Side-chain recognition of a phage head-tail adaptor by an antibody Fv

The surface covered by the binder consisted mostly of β-strands and adjoining loops, with arginines and small polar residues set among aliphatic side chains. It belonged to a putative SPP1-family phage head-tail adaptor from Hymenobacter, of which the target sequence may be one domain.

Target sequence: MGRVAAGNLTERLSLLNPSAPVPDGRGGFLPGVATSPLVVRASVRQLSGLEVLRLGQVLGTSVVEFTIRYTDAVNTTTKLRWSGRSYGVRQVVHDPRREFTVLTAVDNGTVGG

Starting Fv: VH: QVQLVQSGAEVKKPGSSVKVSCKASGGDYDDIVISWVRQAPGQGLEWMGWIFLEDGFPNYAQKFQGRVIITADESSNTAYMELNSLKSEDTAVYYCAKEEPIFDDDGGEAESYTFAIWGQGTMVTVSS VL: DIVLTQTPLSLPVSLGDQASISCRSSQSLLYNPPGPALHWYLQKPGQSPKLLIYKAKNRHSGVPDRFSGSGSGTDFTLKISRVEAEDLGVYFCSQAGPNNWFTFGAGTKLELK

Structure prediction before any mutation:
């Protein structure tokens, strides 16, 4: 698939970035401030068994490629939510024209959250 | 269209806990985000936290961190809010509401969020 | 925290009157173009809140065009051109920016004289 048009971004993908812990005033820390997920539209492609192996993953692992509008708001620590499952971001590739960002992500369901 | 139905009213003593349920039905998509919002009698609305309905990973407003536990049961499409160490100040109607993103003009990214769908509310009264 | 101050707290009207409700934010609500993350809800007696206006001026689906919103920065207004009996209740303004810090105004009760 060449260039991805906005009309092909039909799925909803939630992006969750870690929040910095906040001081509790007593020398300790509380979890960071609660945020809503950043919701984006995405196109979704599940990778084939051969593609999974080329990524060094175990065959049978669910690996998904998400294409979204260009953003700097993602990195390999970003947690993704799609279709009721959590994914860890393994790779972020930005289009040279800054039109799209492609996320290669691995299903976290077998490892836990 | 998603509908949210909450459990019935409860009367509790100070120091106890309450657990309110919110069952989602209908709807055409996954990854529903449920927020909990409370309203003390004659008062405004106060956001407590959110959860993905399907996998149970919650996030909490700072004010309620450590006192509230938000969970979900994927098999029943039900979210729960448990508030511990109840005080009389916790007397309120507790609502669940679905977060709805507002996308920008290109449709690619949410730029704000609203609560378009609400449960009917659950009155929790804390008294001796 | 962002504080939303509504005025008036009570607004007695006759049916057919024009009504105007103000919401002032303690901080500017210009998070992302094209508009502020300020929303309006109506709560009728014994009911849950209902969304009326999102992003200061946009009517939610099914909201009559007698409702209009305006404002930017710190000062926002909800207007009802001709009040009907079904419009009676408590109006709340709310803010929601890119960081999930939902806050609400104290409410304005629209009631018959």
């Amino acid at each position: 698939m060449g260039r991805v048009a906005a009309g092909n971004l039909t799925e909803r993908l939630s992006l969750l970035n870690p929040s910095a812990p906040v001081p509790d005033g007593r020398g300790g820390f509380l979890p960071g401030v609660a945020t809503s997920p950043l919701v984006v539209r995405a196109s979704v492609r599940q990778l084939s068994g051969l593609e999974v192996l080329r990524l060094g993953q175990v065959l049978g692992t669910s690996v998904v490629e998400f294409t979204i509008r260009y953003t700097d708001a993602v990195n390999t620590t970003t947690k993704l939510r799609w279709s009721g499952r959590s994914y860890g971001v393994r790779q972020v590739v930005h289009d040279p024209r800054r039109e799209f960002t492609v996320l290669t992500a691995v299903d976290n369901g077998t490892v836990g959250g | 269209q998603v509908q949210l139905v909450q459990s019935g009213a409860e009367v509790k003593k100070p120091g106890s806990s309450v657990k309110v349920s919110c069952k989602a039905s209908g709807g055409d998509y996954d990854d529903i985000v449920i927020s909990w919002v409370r309203q003390a009698p004659g008062q405004g609305l106060e956001w407590m936290g959110w959860i993905f309905l399907e996998d149970g990973f919650p996030n909490y407003a700072q004010k309620f961190q450590g006192r509230v536990i938000i969970t979900a049961d994927e098999s029943s499409n039900t979210a729960y809010m448990e508030l511990n160490s109840l005080k009389s100040e916790d007397t309120a109607v507790y609502y669940c509401a679905k977060e709805e993103p507002i996308f920008d003009d290109d449709g690619g990214e949410a730029e704000s969020y609203t609560f378009a769908i609400w449960g009917q509310g659950t009155m929790v009264t804390v008294s001796s | 925290d962002i504080v939303l101050t509504q005025t008036p707290l009570s607004l007695p009207v006759s049916l057919g009157d024009q009504a105007s409700i103000s919401c002032r934010s303690s901080q500017s609500l210009l998070y992302n173009p094209p508009g502020p993350a300020l929303h309006w809800y109506l709560q009728k007696p014994g009911q849950s809140p209902k969304l009326l206006i999102y992003k200061a001026k946009n009517r939610h689906s099914g909201v009559p065009d007698r409702f209009s919103g305006s404002g930017s920065g710190t000062d926002f207004t909800l207007k009802i051109s001709r009040v009907e009996a079904e419009d009676l209740g408590v109006y709340f303004c709310s803010q929601a920016g890119p960081n999930n810090w939902f806050t609400f105004g104290a409410g304005t009760k629209l009631e018959l004289k």

All structures were modeled, and every effect on binding is a prediction, not a measurement. HC and LC denote the antibody's heavy and light chains, each numbered sequentially. Each design was compared with the parent sequence, the best one up to that point. The starting Fv could not be placed on the target with confidence.

(1) HC Asp31→Gly was predicted to reduce affinity. The swap removed a negative charge from CDR-H1 and loosened its backbone. Neither version had a reliable pose, so no particular contact could be blamed, and Asp31 stayed.

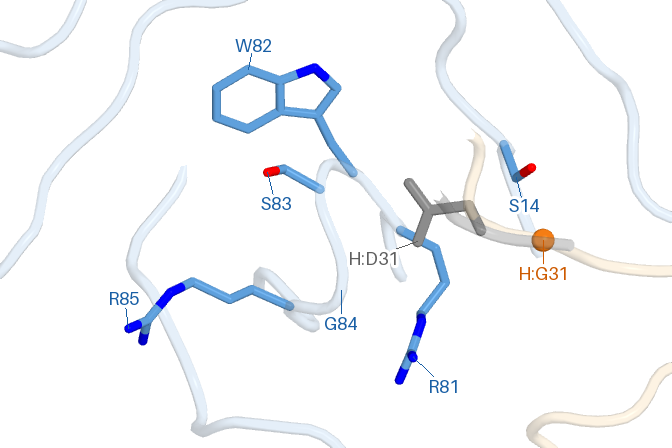
HC Asp31→Gly with target Ser14 and Arg81 through Arg85, showing the old side chain in gray, the new one in orange and target residues in blue. Only one of the repeated predictions is pictured each time, with dashes for its possible hydrogen bonds; the description keeps to bonds found in a majority of the models.

(2) On this prediction, HC Tyr29→His would make binding about the same. A smaller, more polar ring replaced the phenol in CDR-H1. The binding mode remained unresolved, and the swap was not kept.

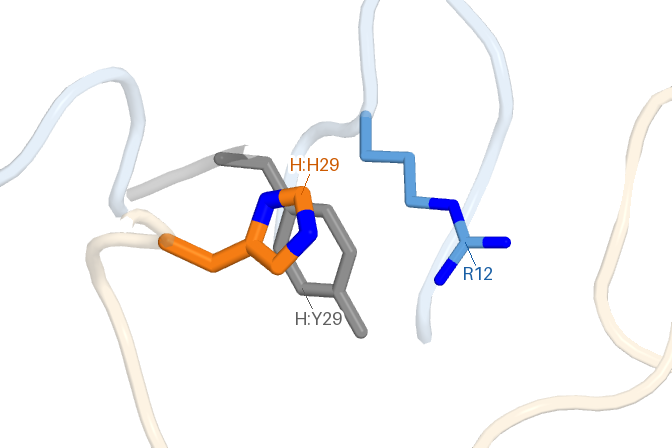
HC Tyr29→His with target Arg12.

(3) Predicted binding strength for the HC Gly108→Lys variant was lower than for the parent sequence. Lysine brought a long, positive side chain to a flexible point in CDR-H3. Lost flexibility or repulsion from target arginines might have contributed, but there was no dependable pose to support either idea. Gly108 stayed.

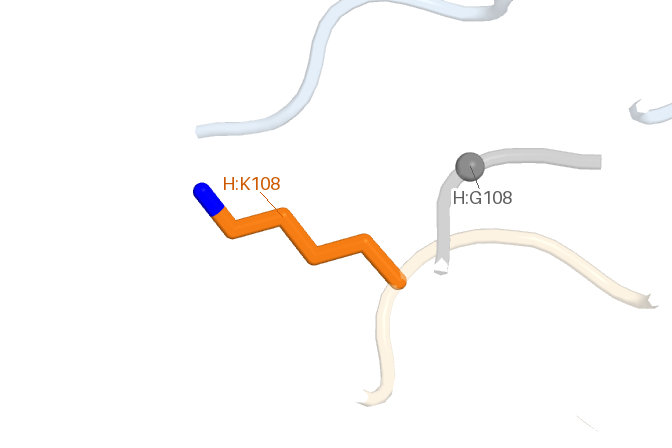
HC Gly108→Lys, with the old binder laid onto the new pose and no target residue near enough to draw.

(4) In the HC Asp55→Lys/Gly108→Gln variant, modeled recognition of the target was poorer than in the parent sequence. One swap reversed a charge in CDR-H2, and the other put a neutral amide in CDR-H3. Their effects could not be separated, the pose was still uncertain, and both were dropped.

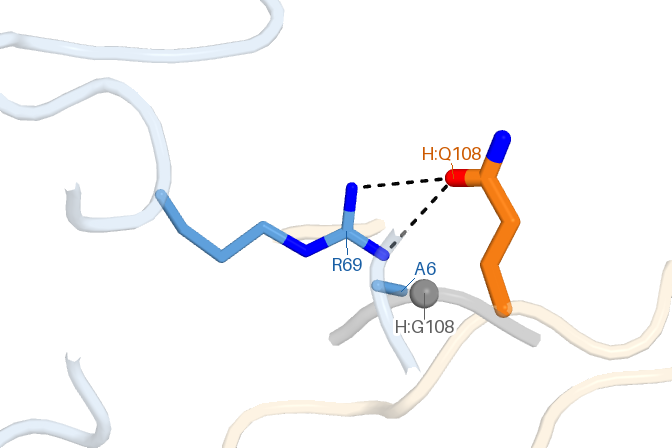
HC Gly108→Gln with target Ala6 and Arg69, the old binder laid onto the new pose.

(5) HC Val33→Leu was computed to be roughly affinity-neutral. This CDR-H1 side chain became longer and lost its β-branch while staying hydrophobic. No well-defined interface emerged, and the parent sequence was retained.

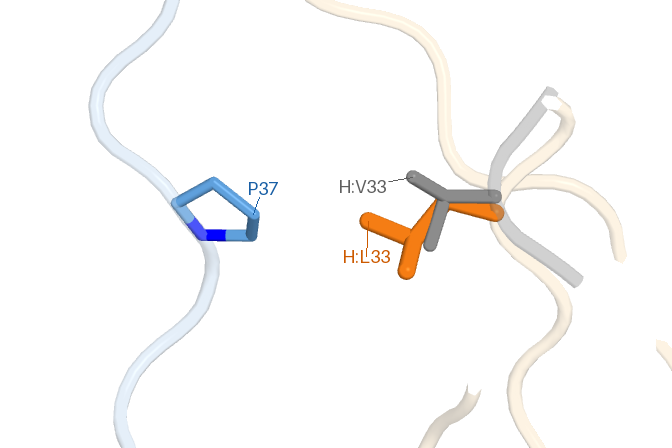
HC Val33→Leu with target Pro37.

(6) HC Asp31→Glu/Gly107→Thr would, on this prediction, weaken binding. The CDR-H1 acid grew by a methylene, while a branched residue replaced a CDR-H3 glycine. Either could have disturbed a loop, but without a trustworthy pose the cause was unknown. Neither swap was kept.

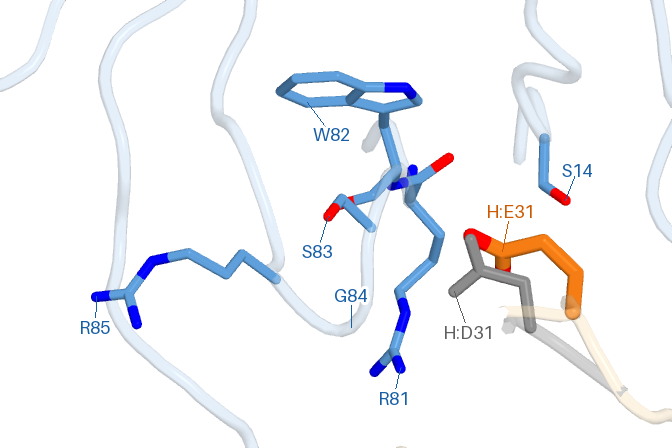
HC Asp31→Glu with target Ser14 and Arg81 through Arg85.

(7) For the HC Tyr29→Leu/Asp55→Phe variant, computed binding strength seemed lower than for the parent sequence. CDR-H1 gave up an aromatic ring, and CDR-H2 gained one in place of a charge. The placement remained unreliable, and the pair was discarded with neither swap singled out.

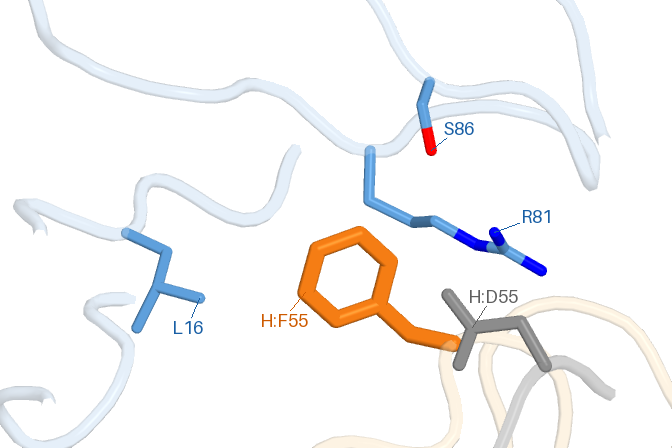
HC Asp55→Phe with target Leu16, Arg81 and Ser86, the old binder laid onto the new pose.

(8) In the HC Asn59→Leu variant, predicted recognition was about equal to that of the parent sequence. Exchanging a CDR-H2 amide for a hydrocarbon of similar size did not settle the pose, and Asn59 remained.

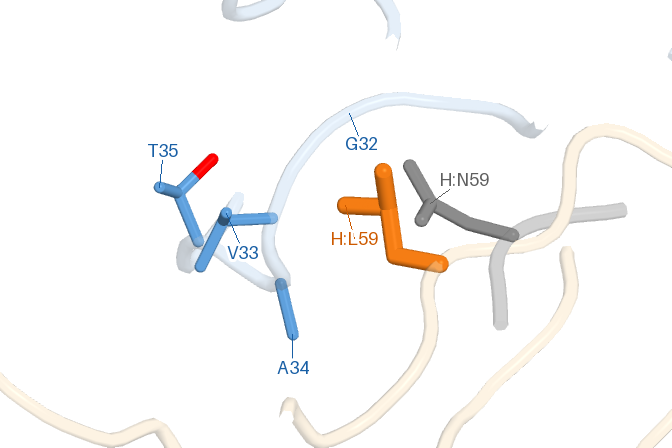
HC Asn59→Leu with target Gly32, Val33, Ala34 and Thr35.

(9) HC Asp106→Ser was modeled as essentially affinity-neutral. It removed one charge from an acidic stretch of CDR-H3 but left a small polar group. With no secure pose, this said little about the position's role, and the parent sequence stood.

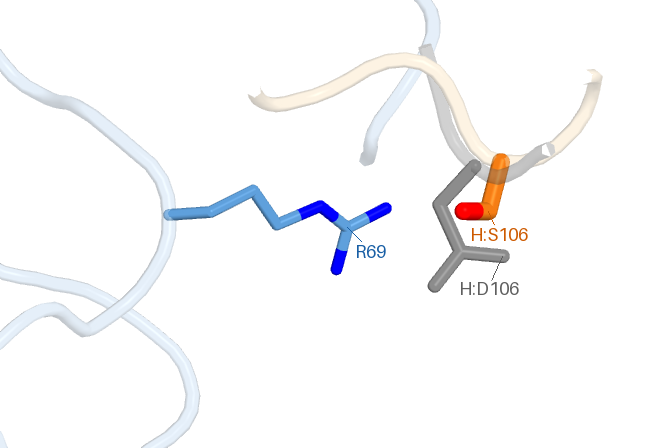
HC Asp106→Ser with target Arg69.

(10) On this prediction, HC Phe103→Tyr/LC Phe102→His would make binding weaker. Both swaps made an aromatic side chain more polar, in CDR-H3 and CDR-L3 respectively. No contacts could be assigned with confidence, and both phenylalanines were retained.

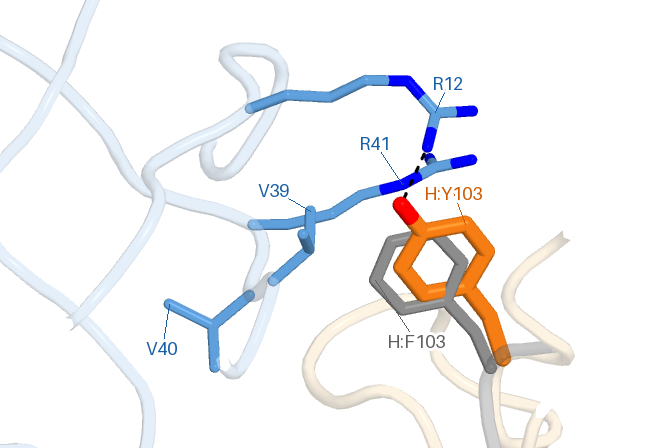
HC Phe103→Tyr with target Arg12, Val39, Val40 and Arg41.

(11) Predicted binding strength for the HC Trp50→Arg/Asp55→Phe variant was far higher than for the parent sequence. The Fv now adopted a defined pose. In CDR-H2, HC Phe55 lay against target Ser14, Leu15, Leu16, Pro37 and Arg81, a largely nonpolar patch that plausibly suited a phenyl ring better than a carboxylate. HC Arg50, in the same CDR, made no persistent contact with the target. Even so, Phe55 could not take sole credit, since it had also been present in design 7. Arg50 may have helped indirectly, or Leu29 may have masked a benefit there. This double variant became the parent sequence.

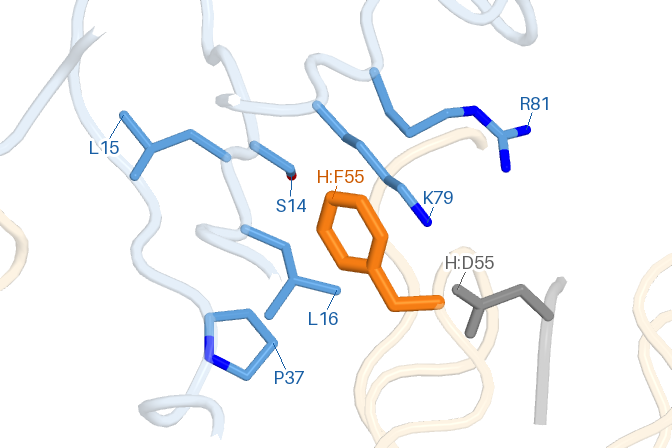
HC Asp55→Phe with target Ser14, Leu15, Leu16, Pro37, Lys79 and Arg81, the old binder laid onto the new pose.

(12) In the HC Phe55→Met/Phe57→Arg variant, predicted recognition was far poorer than in the parent sequence. Before the swaps, HC Phe55 had covered the patch just described, and HC Phe57 had rested on target Leu16 and Ala34 through Pro37. Afterward, no reliable pose remained. The two CDR-H2 rings had shared target Leu16 and Pro37, and a flexible thioether and a charged guanidinium probably could not reproduce that joint packing. The separate costs were unknown, and both swaps were rejected.

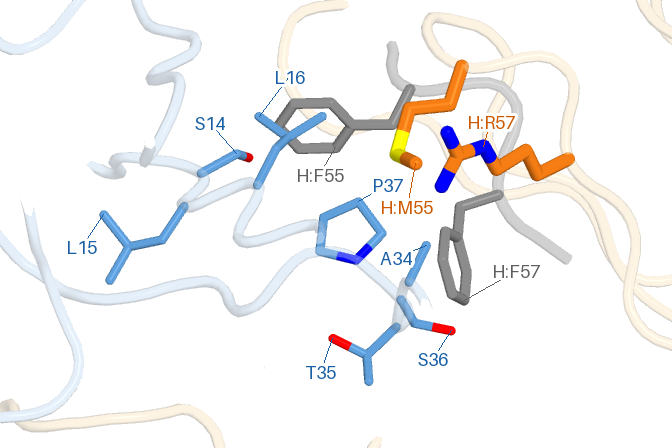
HC Phe55→Met/Phe57→Arg with target Ser14 through Leu16 and Ala34 through Pro37.

(13) HC Glu54→Asp was predicted to enhance affinity. Both acids at this CDR-H2 position hydrogen-bonded to target Ser14, packed against target Arg81 and formed a backbone hydrogen bond with that arginine. The unchanged contacts did not explain the gain, although a shorter side chain may have held the same arrangement at a lower cost in flexibility. Asp54 was carried into the parent sequence.

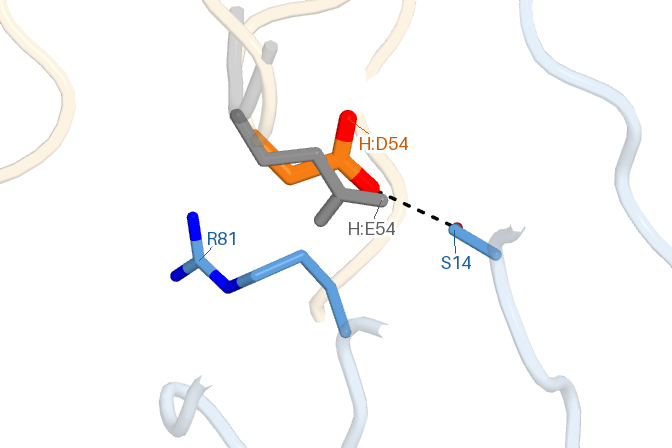
HC Glu54→Asp with target Ser14 and Arg81.

(14) HC Phe52→Trp/Gly108→Asp would, by this prediction, make binding much weaker. In CDR-H2, Phe52 had touched target Pro37, and the larger indole also reached target Leu38 and Val39. In CDR-H3, Gly108 had only grazed target Val40, Arg41 and Arg69, whereas Asp108 packed and formed a salt bridge with Arg69 and made a main-chain hydrogen bond with Arg41. Elsewhere, HC Tyr29 lost its packing on target Arg12. The added contacts might therefore have come at the expense of the overall fit. The pair was not kept.

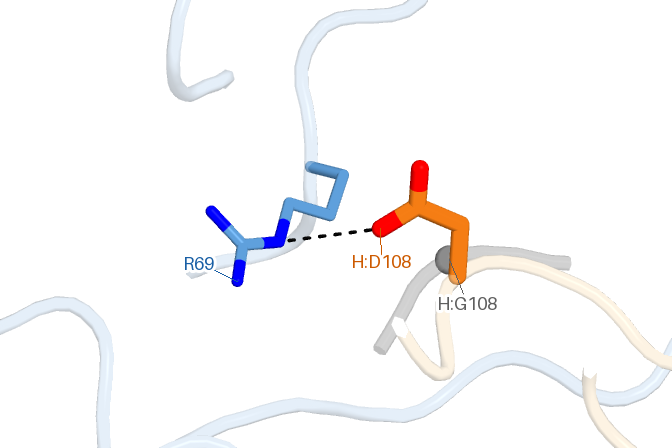
HC Gly108→Asp with target Arg69.

(15) Computed binding strength for the HC Tyr29→His variant seemed level with the parent sequence, as it had in design 2. This time the contact could be read: both rings packed against target Arg12. A flat side chain thus appeared sufficient, with no evident need for the phenolic hydroxyl. Tyr29 stayed.

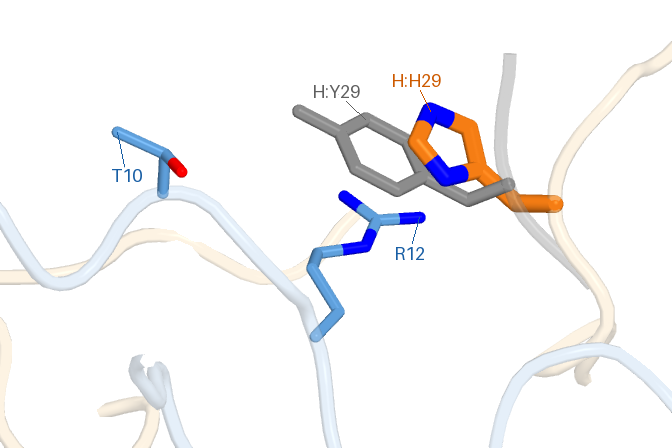
HC Tyr29→His with target Thr10 and Arg12.

(16) In the HC Gly108→Asp variant, modeled recognition was far poorer than in the parent sequence. Packing and a salt bridge with target Arg69 again replaced glycine's glancing contacts, which did not account for the loss. This swap alone was enough for a large penalty, leaving the effect of Trp52 in design 14 unresolved. Designs with lysine or glutamine here had also fared worse, the latter alongside a second swap. CDR-H3 may therefore have needed glycine's backbone freedom, whatever the charge of the replacement. Gly108 was retained.

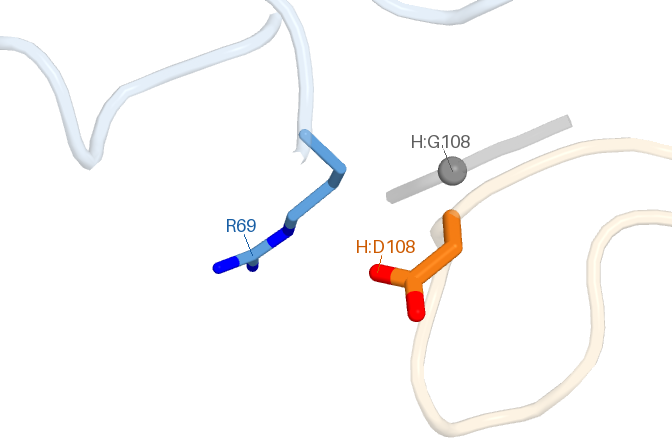
HC Gly108→Asp with target Arg69.

(17) LC Asn99→Thr was predicted to be about affinity-neutral. Neither residue at this CDR-L3 position made lasting contact with the target, consistent with the indifference to a modest polar exchange. The swap was not adopted.

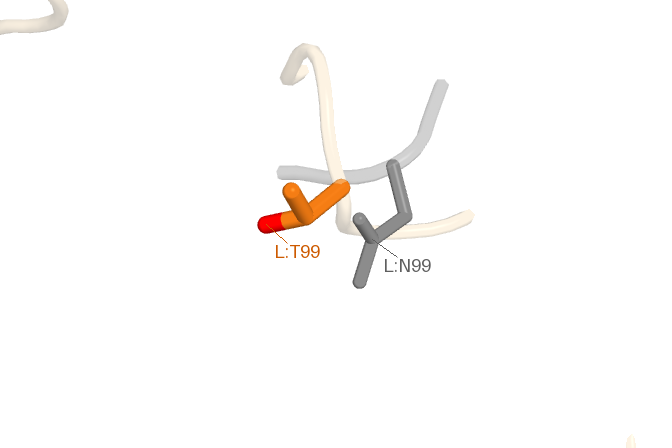
LC Asn99→Thr, with no target residue near enough to draw.

The best sequence overall was design 13, carrying HC Trp50→Arg/Glu54→Asp/Asp55→Phe. It was predicted to bind far better than the starting Fv, with moderate confidence in the modeled interface.

Final Fv: VH: QVQLVQSGAEVKKPGSSVKVSCKASGGDYDDIVISWVRQAPGQGLEWMGRIFLDFGFPNYAQKFQGRVIITADESSNTAYMELNSLKSEDTAVYYCAKEEPIFDDDGGEAESYTFAIWGQGTMVTVSS VL: DIVLTQTPLSLPVSLGDQASISCRSSQSLLYNPPGPALHWYLQKPGQSPKLLIYKAKNRHSGVPDRFSGSGSGTDFTLKISRVEAEDLGVYFCSQAGPNNWFTFGAGTKLELK

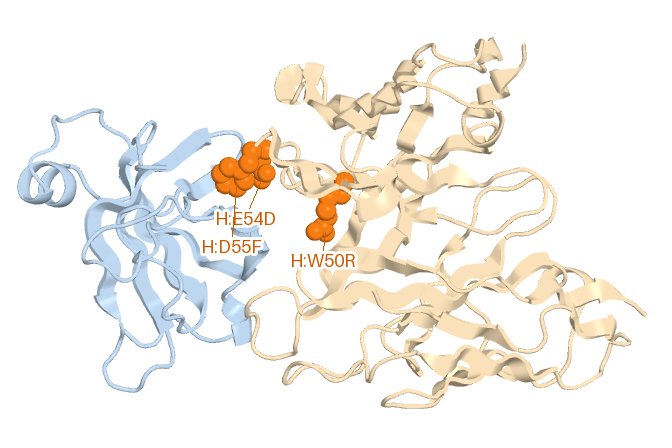
The final complex, with the target in pale blue, the binder in pale orange and the side chains that differ from the start as orange spheres.

For this target, the predictions favored a heavy-chain interface with an aromatic center and acidic surroundings. HC Phe52, Phe55 and Phe57 gathered around target Pro37, with the latter two also covering Leu16. Beside them, the short acid HC Asp54 was preferred to glutamate against target Ser14 and Arg81. HC Arg50 accompanied this arrangement, although its contribution was never isolated.

Target Arg12 took salt bridges from HC Asp31 and Glu100 and packing from HC Pro101, Phe103 and a ring at position 29, where tyrosine or histidine served. Target Arg81 paired with the framework residue HC Glu74. Hydrogen bonds joined HC Asp30 to the backbone of target Gly84, HC Asn59 to target Ser36, HC Asp106 to target Arg69, and the main chains of HC Ala110 and target Val39. Most of these supporting positions were not tested singly in the defined pose.

The predictions disfavored exchanging HC Phe55 and Phe57 together for flexible or charged side chains and, less securely, removing the acid at HC 31. They also favored keeping glycine at HC 108, even over an aspartate that offered an extra salt bridge.